# Editing a Minibinder Against a Bacterial Nucleotidyltransferase Domain

The target is a Polymerase beta nucleotidyltransferase domain-containing protein from Bacteria, possibly one domain of a longer chain.

Target sequence: MTTEQQIVATFLPFAPEKIILFGSQAHGGNDEFSDIDLIIVYKTEKRFMDRLRDLYMAWNFSKAVDILAYTPDEFNMMIRENPFIQDAVANGKTLYARPH

The binder is a 94-residue minibinder built from three helices.

Starting binder sequence: MRIVKTFMAHIEGAVKEAGIPYPKERLKEMQENFEEAIKAMLKAGVSPADIRSELDEFLAELIEAYKDAEKLYRTIEEINEKMKKLKEEAKAKQ

This is the structural model for those sequences.
Amino acid sequence: MTTEQQIVATFLPFAPEKIILFGSQAHGGNDEFSDIDLIIVYKTEKRFMDRLRDLYMAWNFSKAVDILAYTPDEFNMMIRENPFIQDAVANGKTLYARPH
Amino acid sequence: MRIVKTFMAHIEGAVKEAGIPYPKERLKEMQENFEEAIKAMLKAGVSPADIRSELDEFLAELIEAYKDAEKLYRTIEEINEKMKKLKEEAKAKQ
Repeated sequence: MTTEQQIVATFLPFAPEKIILFGSQAHGGNDEFSDIDLIIVYKTEKRFMDRLRDLYMAWNFSKAVDILAYTPDEFNMMIRENPFIQDAVANGKTLYARPH
Repeated sequence: MRIVKTFMAHIEGAVKEAGIPYPKERLKEMQENFEEAIKAMLKAGVSPADIRSELDEFLAELIEAYKDAEKLYRTIEEINEKMKKLKEEAKAKQ
């Protein structure tokens, strides 16, 4: 399985609206601290830190992953207001988007 | 530095959800402290994997603390102090 296939297979059970790969892996480079940087957007009633625990626990591969987890409403706000998230989305690769 | 920005996003999300009035200036100072500490540790020869392990442990501490606003606040401040100490130790090795 490719790294992108591993990512989608791992997180699809959470019923995401969107999975975005950014950072070094989106551009074929290296990062000293993480191999994989992800934004995962999904509807949930879970508190912010419970989402992170669940998503990190689901990752069972040796590559180092960093995860940002937002609800759709939170993500839409972050795109408007947060330069780090703006840059991540602009330069990232959408690995999965829920069809409507 | 991406790893620091991600960690700060975790702190910001947690304090916002808990209703803690954490000033933006304090968050900026913490981000600068983390970036300086990581640069000092790299210069002192600490491996990126060991640095990441420290940040992973800090995230686990936040996850344990986040349901109690007072404990979350104390945990964030303790993490910042730990990073200051790691920075000082790394600079002493130069």

No measured affinities stand behind the binding outcomes below; they are predictions, and the structures are computed too.

The modelled site on the target mixed greasy and charged surface. One target helix offered F48, M49, L52 and Y56, with R47 just before it and D50 and R53 among the greasy residues. A loop held F33 beside E32. A strand ran through V65, D66, I67 and L68, and F84 and I85 sat close by on another helix.

The binder met this surface mainly with helices 1 and 3. In helix 1, R2 reached the target's acids, H10 and E17 made hydrogen bonds to its backbone, and A14 lay against M49. In helix 3, R52 paired with the target's D66, while L59, L62, I63 and Y66 gathered around M49. The binder's I3, I38, L42, P48 and I51 surrounded the target's F33.

Each trial edited the best design so far, called the parent sequence. An edit was carried forward only if the predicted binding improved.

## Trial 1: H10→L/E17→M

Given H10→L/E17→M, the model would expect binding that was much diminished, so neither edit was kept. Both positions are in helix 1. In the parent sequence, H10 packed on the target's L52 and hydrogen-bonded to the backbone of I67, while E17 lay against R47 and F48 and hydrogen-bonded to the backbone of F48.

The new side chains kept greasy contact: L10 touched F48 and L52, and M17 touched F48 and E74. Both hydrogen bonds disappeared, however. A likely reason for the drop is that leucine and methionine have no polar group to replace them. The trial does not show which edit cost more.

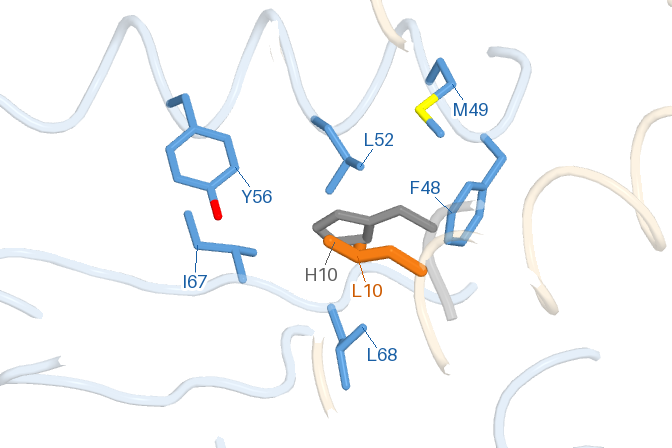
Close-up of H10→L near the target's F48, M49, L52 and I67, with the old side chain gray, the new one orange and the target's residues blue. Dashes in these pictures mark polar contacts in a single prediction; the text counts only contacts that most of the models share.

## Trial 2: L62→M/I63→K

Judged against the parent sequence, the L62→M/I63→K variant's predicted hold on the target was far looser, and the parent sequence stood. These neighbors in helix 3 faced the target's helix, with L62 on M49 and I63 on M49 and R53.

M62 still packed on M49, but K63 had only slight contact with M49 and R53. The I63→K edit put a positive charge near the target's own positive R53, in place of a greasy side chain. That mismatch may explain much of the loss, although the two edits were not separated here.

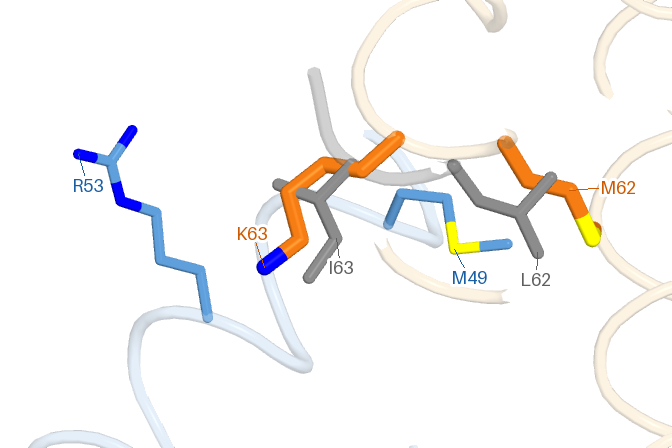
Close-up of I63→K and L62→M beside the target's M49 and R53.

## Trial 3: A14→D/Y66→V

With A14→D/Y66→V in place, the binder was predicted to bind the target far less readily, and both edits were dropped. A14, in helix 1, was a small side chain against the target's M49. Y66, near the end of helix 3, packed on R47, M49 and D50 and hydrogen-bonded to D50.

The model could not place this variant on the target convincingly, so its new contacts cannot be read. One plausible inference is that a charged aspartate suited the greasy surface of M49 poorly, while valine was too small to replace tyrosine's broad ring. The share of each edit is unknown.

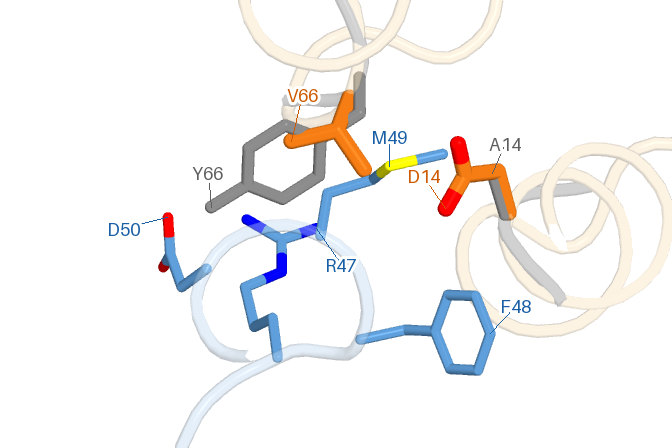
Close-up of Y66→V and A14→D, with the variant laid onto the earlier design's pose, near the target's R47, F48, M49 and D50.

## Trial 4: R2→L

Here R2→L was predicted to keep binding steady; with no gain, R2 stayed. This residue sits at the start of helix 1. As arginine, it packed on the target's F22, G23 and F84 and formed salt bridges with D31 and D37.

Leucine lost both salt bridges but still packed on F22, D37 and F84. The binder's T6 also gained contact with D66. It seems that greasy contact with the two phenylalanines could make up for the lost charge pairing, at least in the model's estimate.

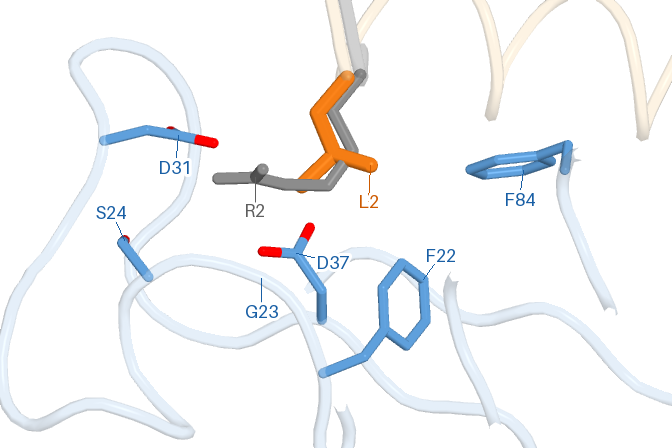
Close-up of R2→L near the target's F22, D31, D37 and F84.

## Trial 5: H10→W/E17→D

By the model's reckoning, the H10→W/E17→D variant was a stronger binder than the parent sequence. Both edits were carried forward.

W10 kept the hydrogen bond to the backbone of the target's I67 and the packing on L52, and added contact with F48. D17 kept its packing on R47 and F48 and its hydrogen bond to the backbone of F48, while its own backbone made a further hydrogen bond to R47. The one loss nearby was the binder's R52 packing on A64.

Tryptophan offers a large aromatic surface and can still hydrogen-bond, which fits this mixed pocket. Aspartate kept the negative charge near R47. The gain belongs to the pair, since neither edit was tried alone.

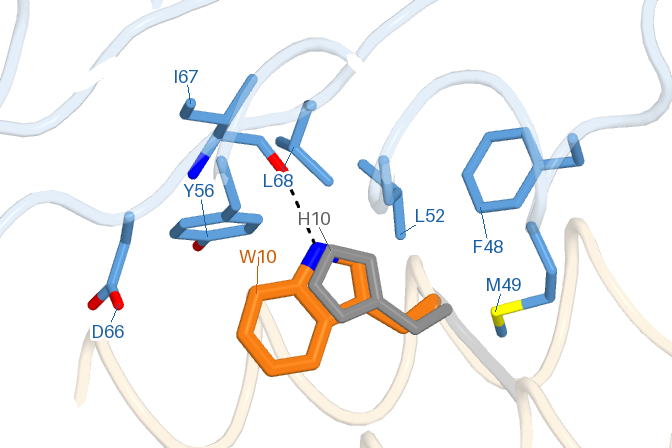
Close-up of H10→W near the target's F48, L52, D66 and I67.

## Trial 6: Y66→L

The status of Y66→L was a predicted affinity diminished versus the parent sequence, so Y66 remained. The tyrosine had packed on the target's R47, M49 and D50 and hydrogen-bonded to D50.

L66 held on to M49 and made a hydrogen bond from its own backbone to R47, but its side chain no longer packed on R47 or D50. The binder's L59 also lost its contact with M49. Leucine is greasy but has no aromatic ring, and the smaller contact surface probably explains the decline.

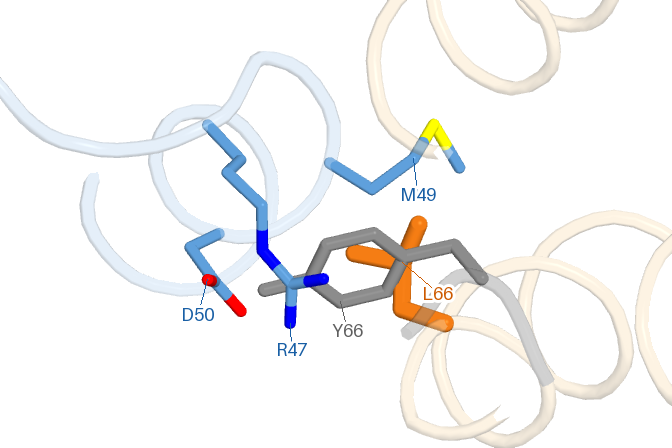
Close-up of Y66→L near the target's R47, M49 and D50.

## Trial 7: A14→I/Y66→W

Given A14→I/Y66→W, the model would expect diminished binding, and neither edit was kept. The parent sequence had the small A14 on the target's M49 and Y66 across R47, M49 and D50.

Both replacements were larger. I14 reached F48 as well as M49, and W66 packed on the same three residues as tyrosine but lost the hydrogen bond to D50. Meanwhile the binder's L59 and L62 lost contact with M49, and I63 lost contact with R53. The added bulk may have pushed these neighbors away, though the trial cannot say which edit did so.

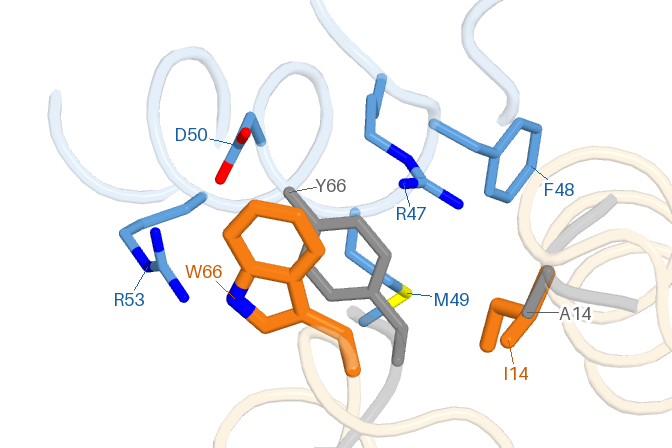
Close-up of Y66→W and A14→I near the target's R47, F48, M49 and D50.

## Trial 8: A9→W

Judged against the parent sequence, the A9→W variant's predicted hold on the target was far looser, so A9 stayed. This helix 1 alanine made only slight contact with the target's F48, L68 and Y70.

W9 gained plenty of contact, packing on L68, N82, F84 and I85. But the binder's R2 lost F22, K5 lost F84 and T6 lost L68. Tryptophan is the largest side chain, and it was probably too big here, gaining its own contacts at the expense of its neighbors'.

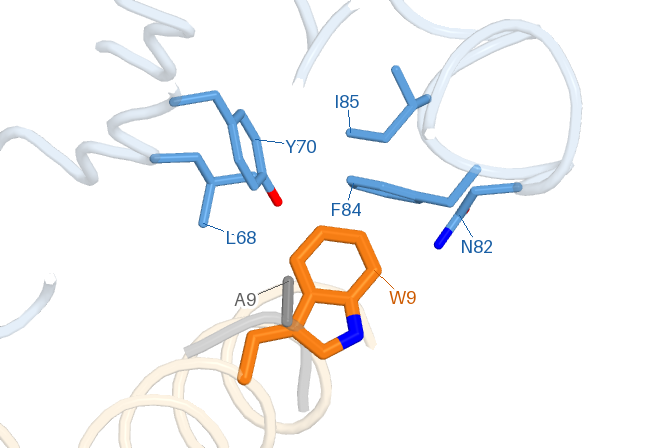
Close-up of A9→W near the target's L68, N82, F84 and I85.

## Trial 9: P21→E

With P21→E in place, the binder was predicted to bind the target more readily, and the edit was carried forward. Position 21 is in a loop and had no lasting contact with the target as either proline or glutamate.

The shifts elsewhere were mixed. The binder's D17 gained a hydrogen bond to the backbone of the target's M49, and R52 packed on D35. L42 exchanged F33 for E32, R52 lost a hydrogen bond to the backbone of F33, and L62 lost its packing on M49. These contacts do not clearly explain the improvement.

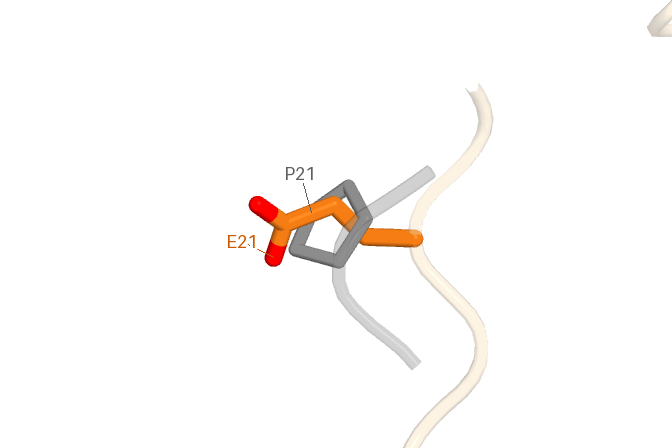
Close-up of P21→E, with no target residue close enough to be drawn.

## Trial 10: I38→P/R52→Q

Here I38→P/R52→Q was predicted to lower binding sharply, and both edits were rejected. I38, in helix 2, packed on the target's F33. R52, in helix 3, formed salt bridges with D35 and D66, packed on D35 and A64, and hydrogen-bonded to the backbone of V65.

P38 lost F33 altogether, and Q52 kept only its packing on D35. The binder's I3 also came away from F33. Proline tends to disrupt a helix, so I38→P is a reasonable suspect, but the lost arginine charge could have contributed too.

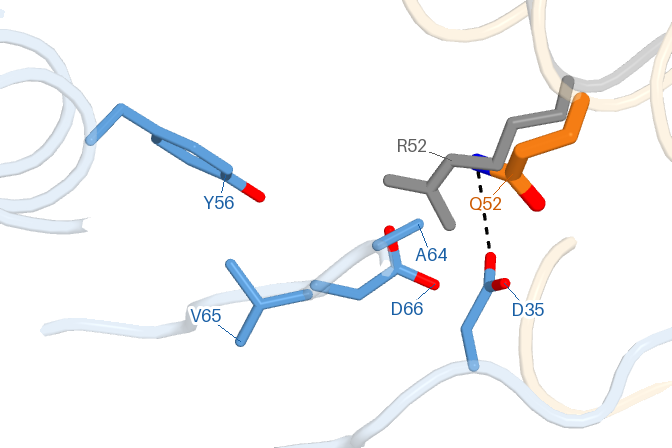
Close-up of R52→Q near the target's D35, A64, V65 and D66.

## Trial 11: A14→F/R52→N

By the model's reckoning, the A14→F/R52→N variant was a far weaker binder than the parent sequence, which therefore stood. A14 packed on the target's M49, and R52 still made its salt bridges with D35 and D66.

F14 spread over F48, M49 and L52. N52 hydrogen-bonded to D35 and to the backbone of F33, but lost both salt bridges and its contacts with A64 and V65. The binder's I63 also lost R53. Phenylalanine is far bulkier than alanine and may have crowded the helix, while asparagine is shorter than arginine and uncharged. The two effects cannot be told apart.

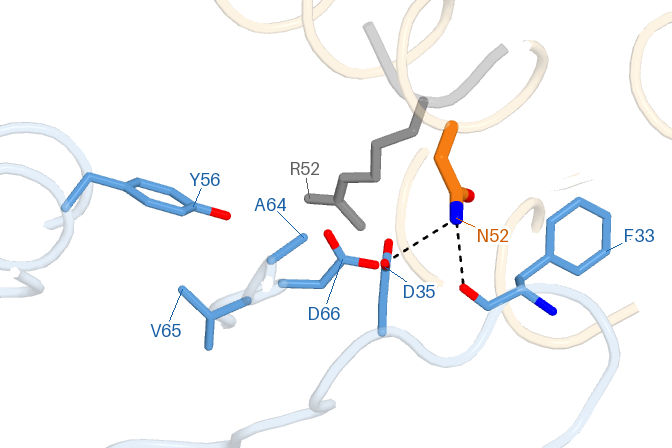
Close-up of R52→N near the target's F33, D35, V65 and D66.

## Trial 12: A9→L/D56→M

The status of A9→L/D56→M was a predicted affinity improved over the parent sequence. Both edits were carried forward.

L9 replaced alanine's slight touch with real packing on the target's L68, F84 and I85. In helix 3, D56 had made no lasting contact, whereas M56 packed on the target's Y56. Elsewhere, the binder's R2 exchanged a salt bridge with D31 for one with E32, and L42 and R52 both packed on F33.

Both edits placed greasy side chains against greasy or aromatic target residues, a plausible source of the gain. Leucine is also much smaller than the tryptophan of trial 8. How much each edit gave is unknown.

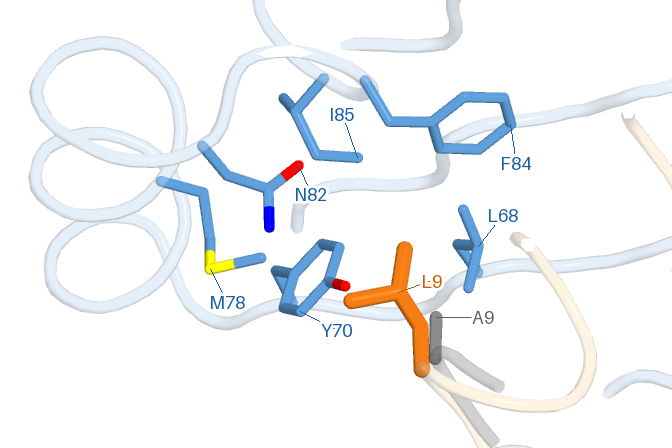
Close-up of A9→L near the target's L68, F84 and I85.

## Trial 13: L62→K

Given L62→K, the model would expect much diminished binding, so L62 stayed. In this parent sequence the leucine made only light contact with the target's M49, and K62 made none that lasted.

Around it, the binder's L59 lost Y56 and I63 lost R53. The direct contact lost was too small to account for such a large drop. A charged lysine beside this greasy patch may have disturbed the packing around it, but that is an inference.

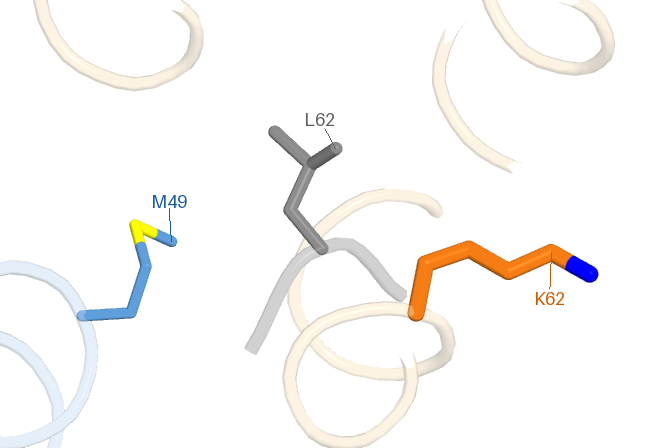
Close-up of L62→K near the target's M49.

## Trial 14: R52→Q

Judged against the parent sequence, the R52→Q variant's predicted hold on the target was neither firmer nor looser, and R52 was retained. The arginine packed on the target's F33 and A64, hydrogen-bonded to the backbone of V65 and formed a salt bridge with D66.

Q52 gave all of that up for a single hydrogen bond to D66. One polar link to that acid may have been enough for the model. The result also makes I38→P the likelier cause of the large drop in trial 10, although the parent sequence had changed since then.

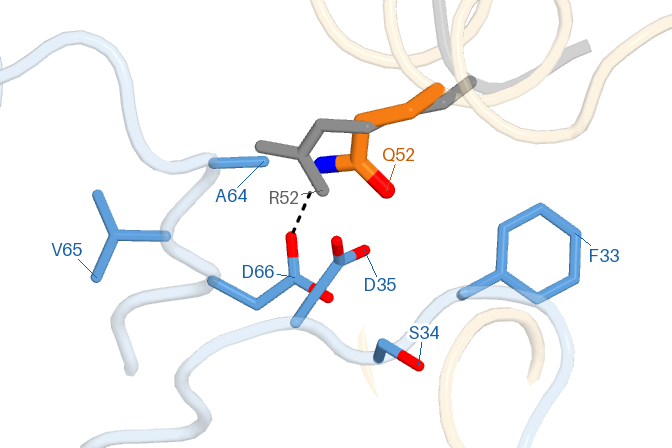
Close-up of R52→Q near the target's F33, A64, V65 and D66.

## Trial 15: D17→E/K67→Y

With D17→E/K67→Y in place, the binder was predicted to bind the target less readily, and neither edit was kept. D17 had packed on the target's R47 and F48 and hydrogen-bonded to the backbones of F48 and M49. K67, in the loop after helix 3, had only grazed D50.

E17 lost the hydrogen bond to the backbone of M49. Y67 gained packing on R47 and a hydrogen bond to D50, yet the binder's W10 lost its packing on F48 and D66. Glutamate has the same charge as aspartate but is longer, so its fit may have been poorer. The contribution of Y67 remains open.

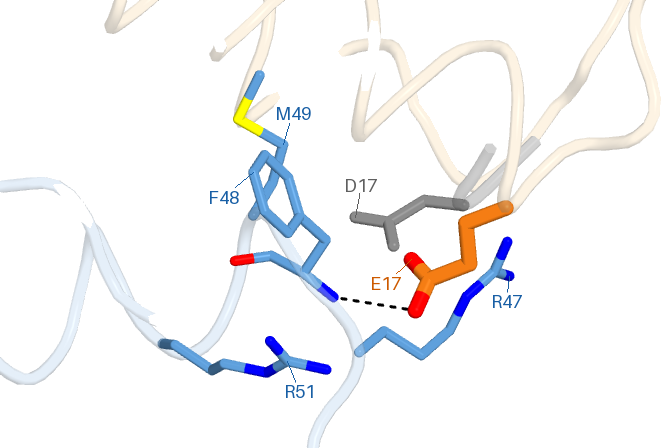
Close-up of D17→E near the target's R47, F48 and M49.

## Trial 16: L42→Y/P48→K

Here L42→Y/P48→K was predicted to keep binding steady, and the parent sequence was left as it was. L42, in helix 2, and P48, at the start of helix 3, both packed on the target's F33.

Y42 lost that contact, while K48 kept it. The binder's R52 also moved off F33. The change may have been tolerated because I3, I38 and I51 still covered this phenylalanine.

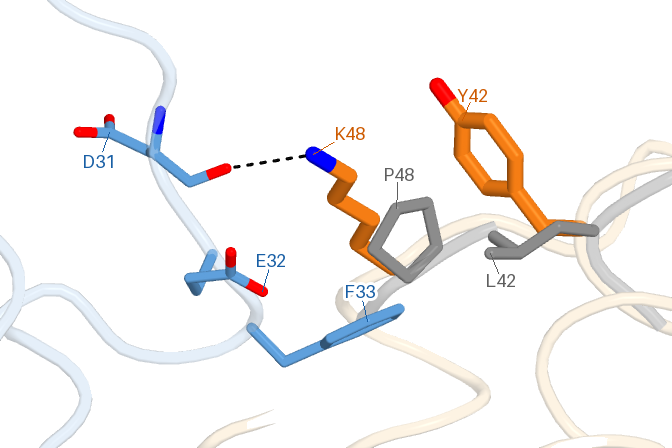
Close-up of P48→K and L42→Y near the target's E32 and F33.

## Trial 17: D17→N

By the model's reckoning, the D17→N variant was a weaker binder than the parent sequence, so D17 stayed. Asparagine is nearly the same size as aspartate but carries no charge.

N17 still packed on the target's R47 and F48, kept the hydrogen bond to the backbone of F48, and gained one from its own backbone to R47. It lost the hydrogen bond to the backbone of M49. The missing negative charge beside the positive R47 probably mattered as well.

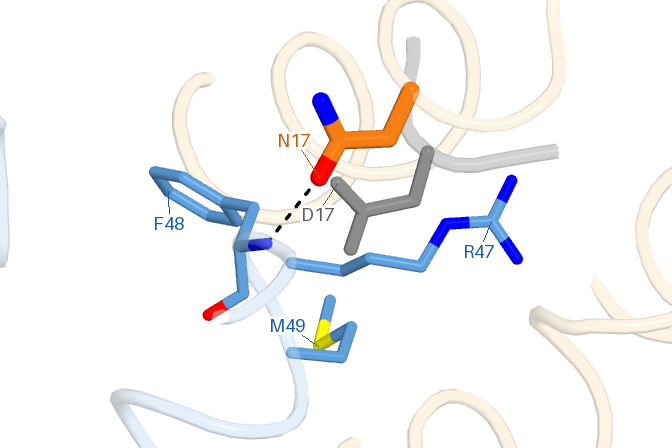
Close-up of D17→N near the target's R47, F48 and M49.

## Trial 18: L62→M/Y66→F

The status of L62→M/Y66→F was a predicted affinity retained from the parent sequence, and neither edit was adopted. M62 touched the target's M49 as lightly as leucine had.

F66 packed on R47, M49 and D50 just as tyrosine did, losing only the hydrogen bond to D50. The aromatic ring therefore seems to matter more at this position than the hydroxyl group.

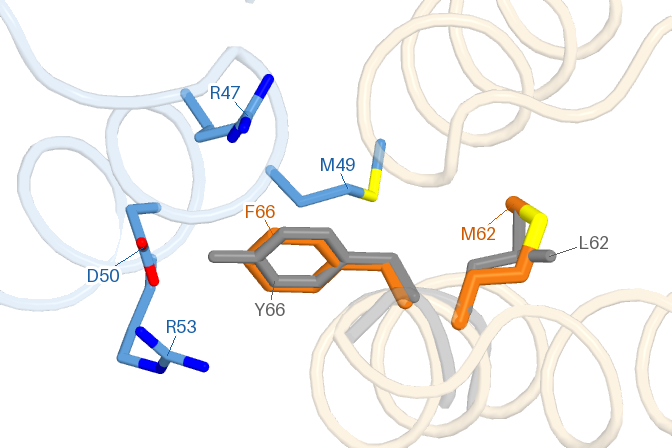
Close-up of Y66→F and L62→M near the target's R47, M49, D50 and R53.

## The best design

The best predicted binder was the one reached in trial 12. It carried A9→L, H10→W, E17→D, P21→E and D56→M, and was predicted to bind far better than the starting design.

Final binder sequence: MRIVKTFMLWIEGAVKDAGIEYPKERLKEMQENFEEAIKAMLKAGVSPADIRSELMEFLAELIEAYKDAEKLYRTIEEINEKMKKLKEEAKAKQ

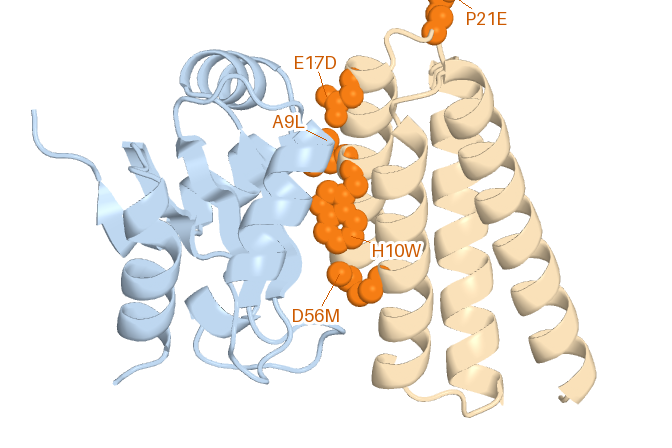
The whole final complex, with the target pale blue, the binder pale orange and the side chains that differ from the start shown as orange spheres.

## What this target wants from a binder

The predictions favored helix 1 as the main place for gains. Position 10 seemed to want a large aromatic side chain that can also hydrogen-bond to the backbone of the target's I67. Tryptophan did well there and leucine poorly, though each was tested alongside an edit at position 17. Position 17 favored a short, negatively charged side chain near the target's R47. Losing the charge alone was costly, and the longer glutamate came out behind in a paired trial.

Position 9 favored a medium-sized greasy side chain against L68, F84 and I85. Leucine was part of an improvement, while tryptophan alone was far too much. At position 14, the small alanine outlasted aspartate, isoleucine and phenylalanine, but always in paired trials, so the advice to keep it small is tentative.

In helix 3, position 66 favored a flat aromatic ring of moderate size over R47, M49 and D50. Leucine fell short, and phenylalanine appeared to serve as well as tyrosine. Positions 62 and 63 are best kept greasy: lysine at 62 was very costly, and lysine at 63 was part of a large loss. Methionine at 56, facing the target's Y56, is promising but was not tested alone.

Some positions looked forgiving. R2 could become leucine and R52 could become glutamine without a predicted loss, and the cover over F33 tolerated changes at 42 and 48. A proline within helix 2 is best avoided. The gain from glutamate at 21, which never touched the target, is a reminder that contacts do not explain every prediction.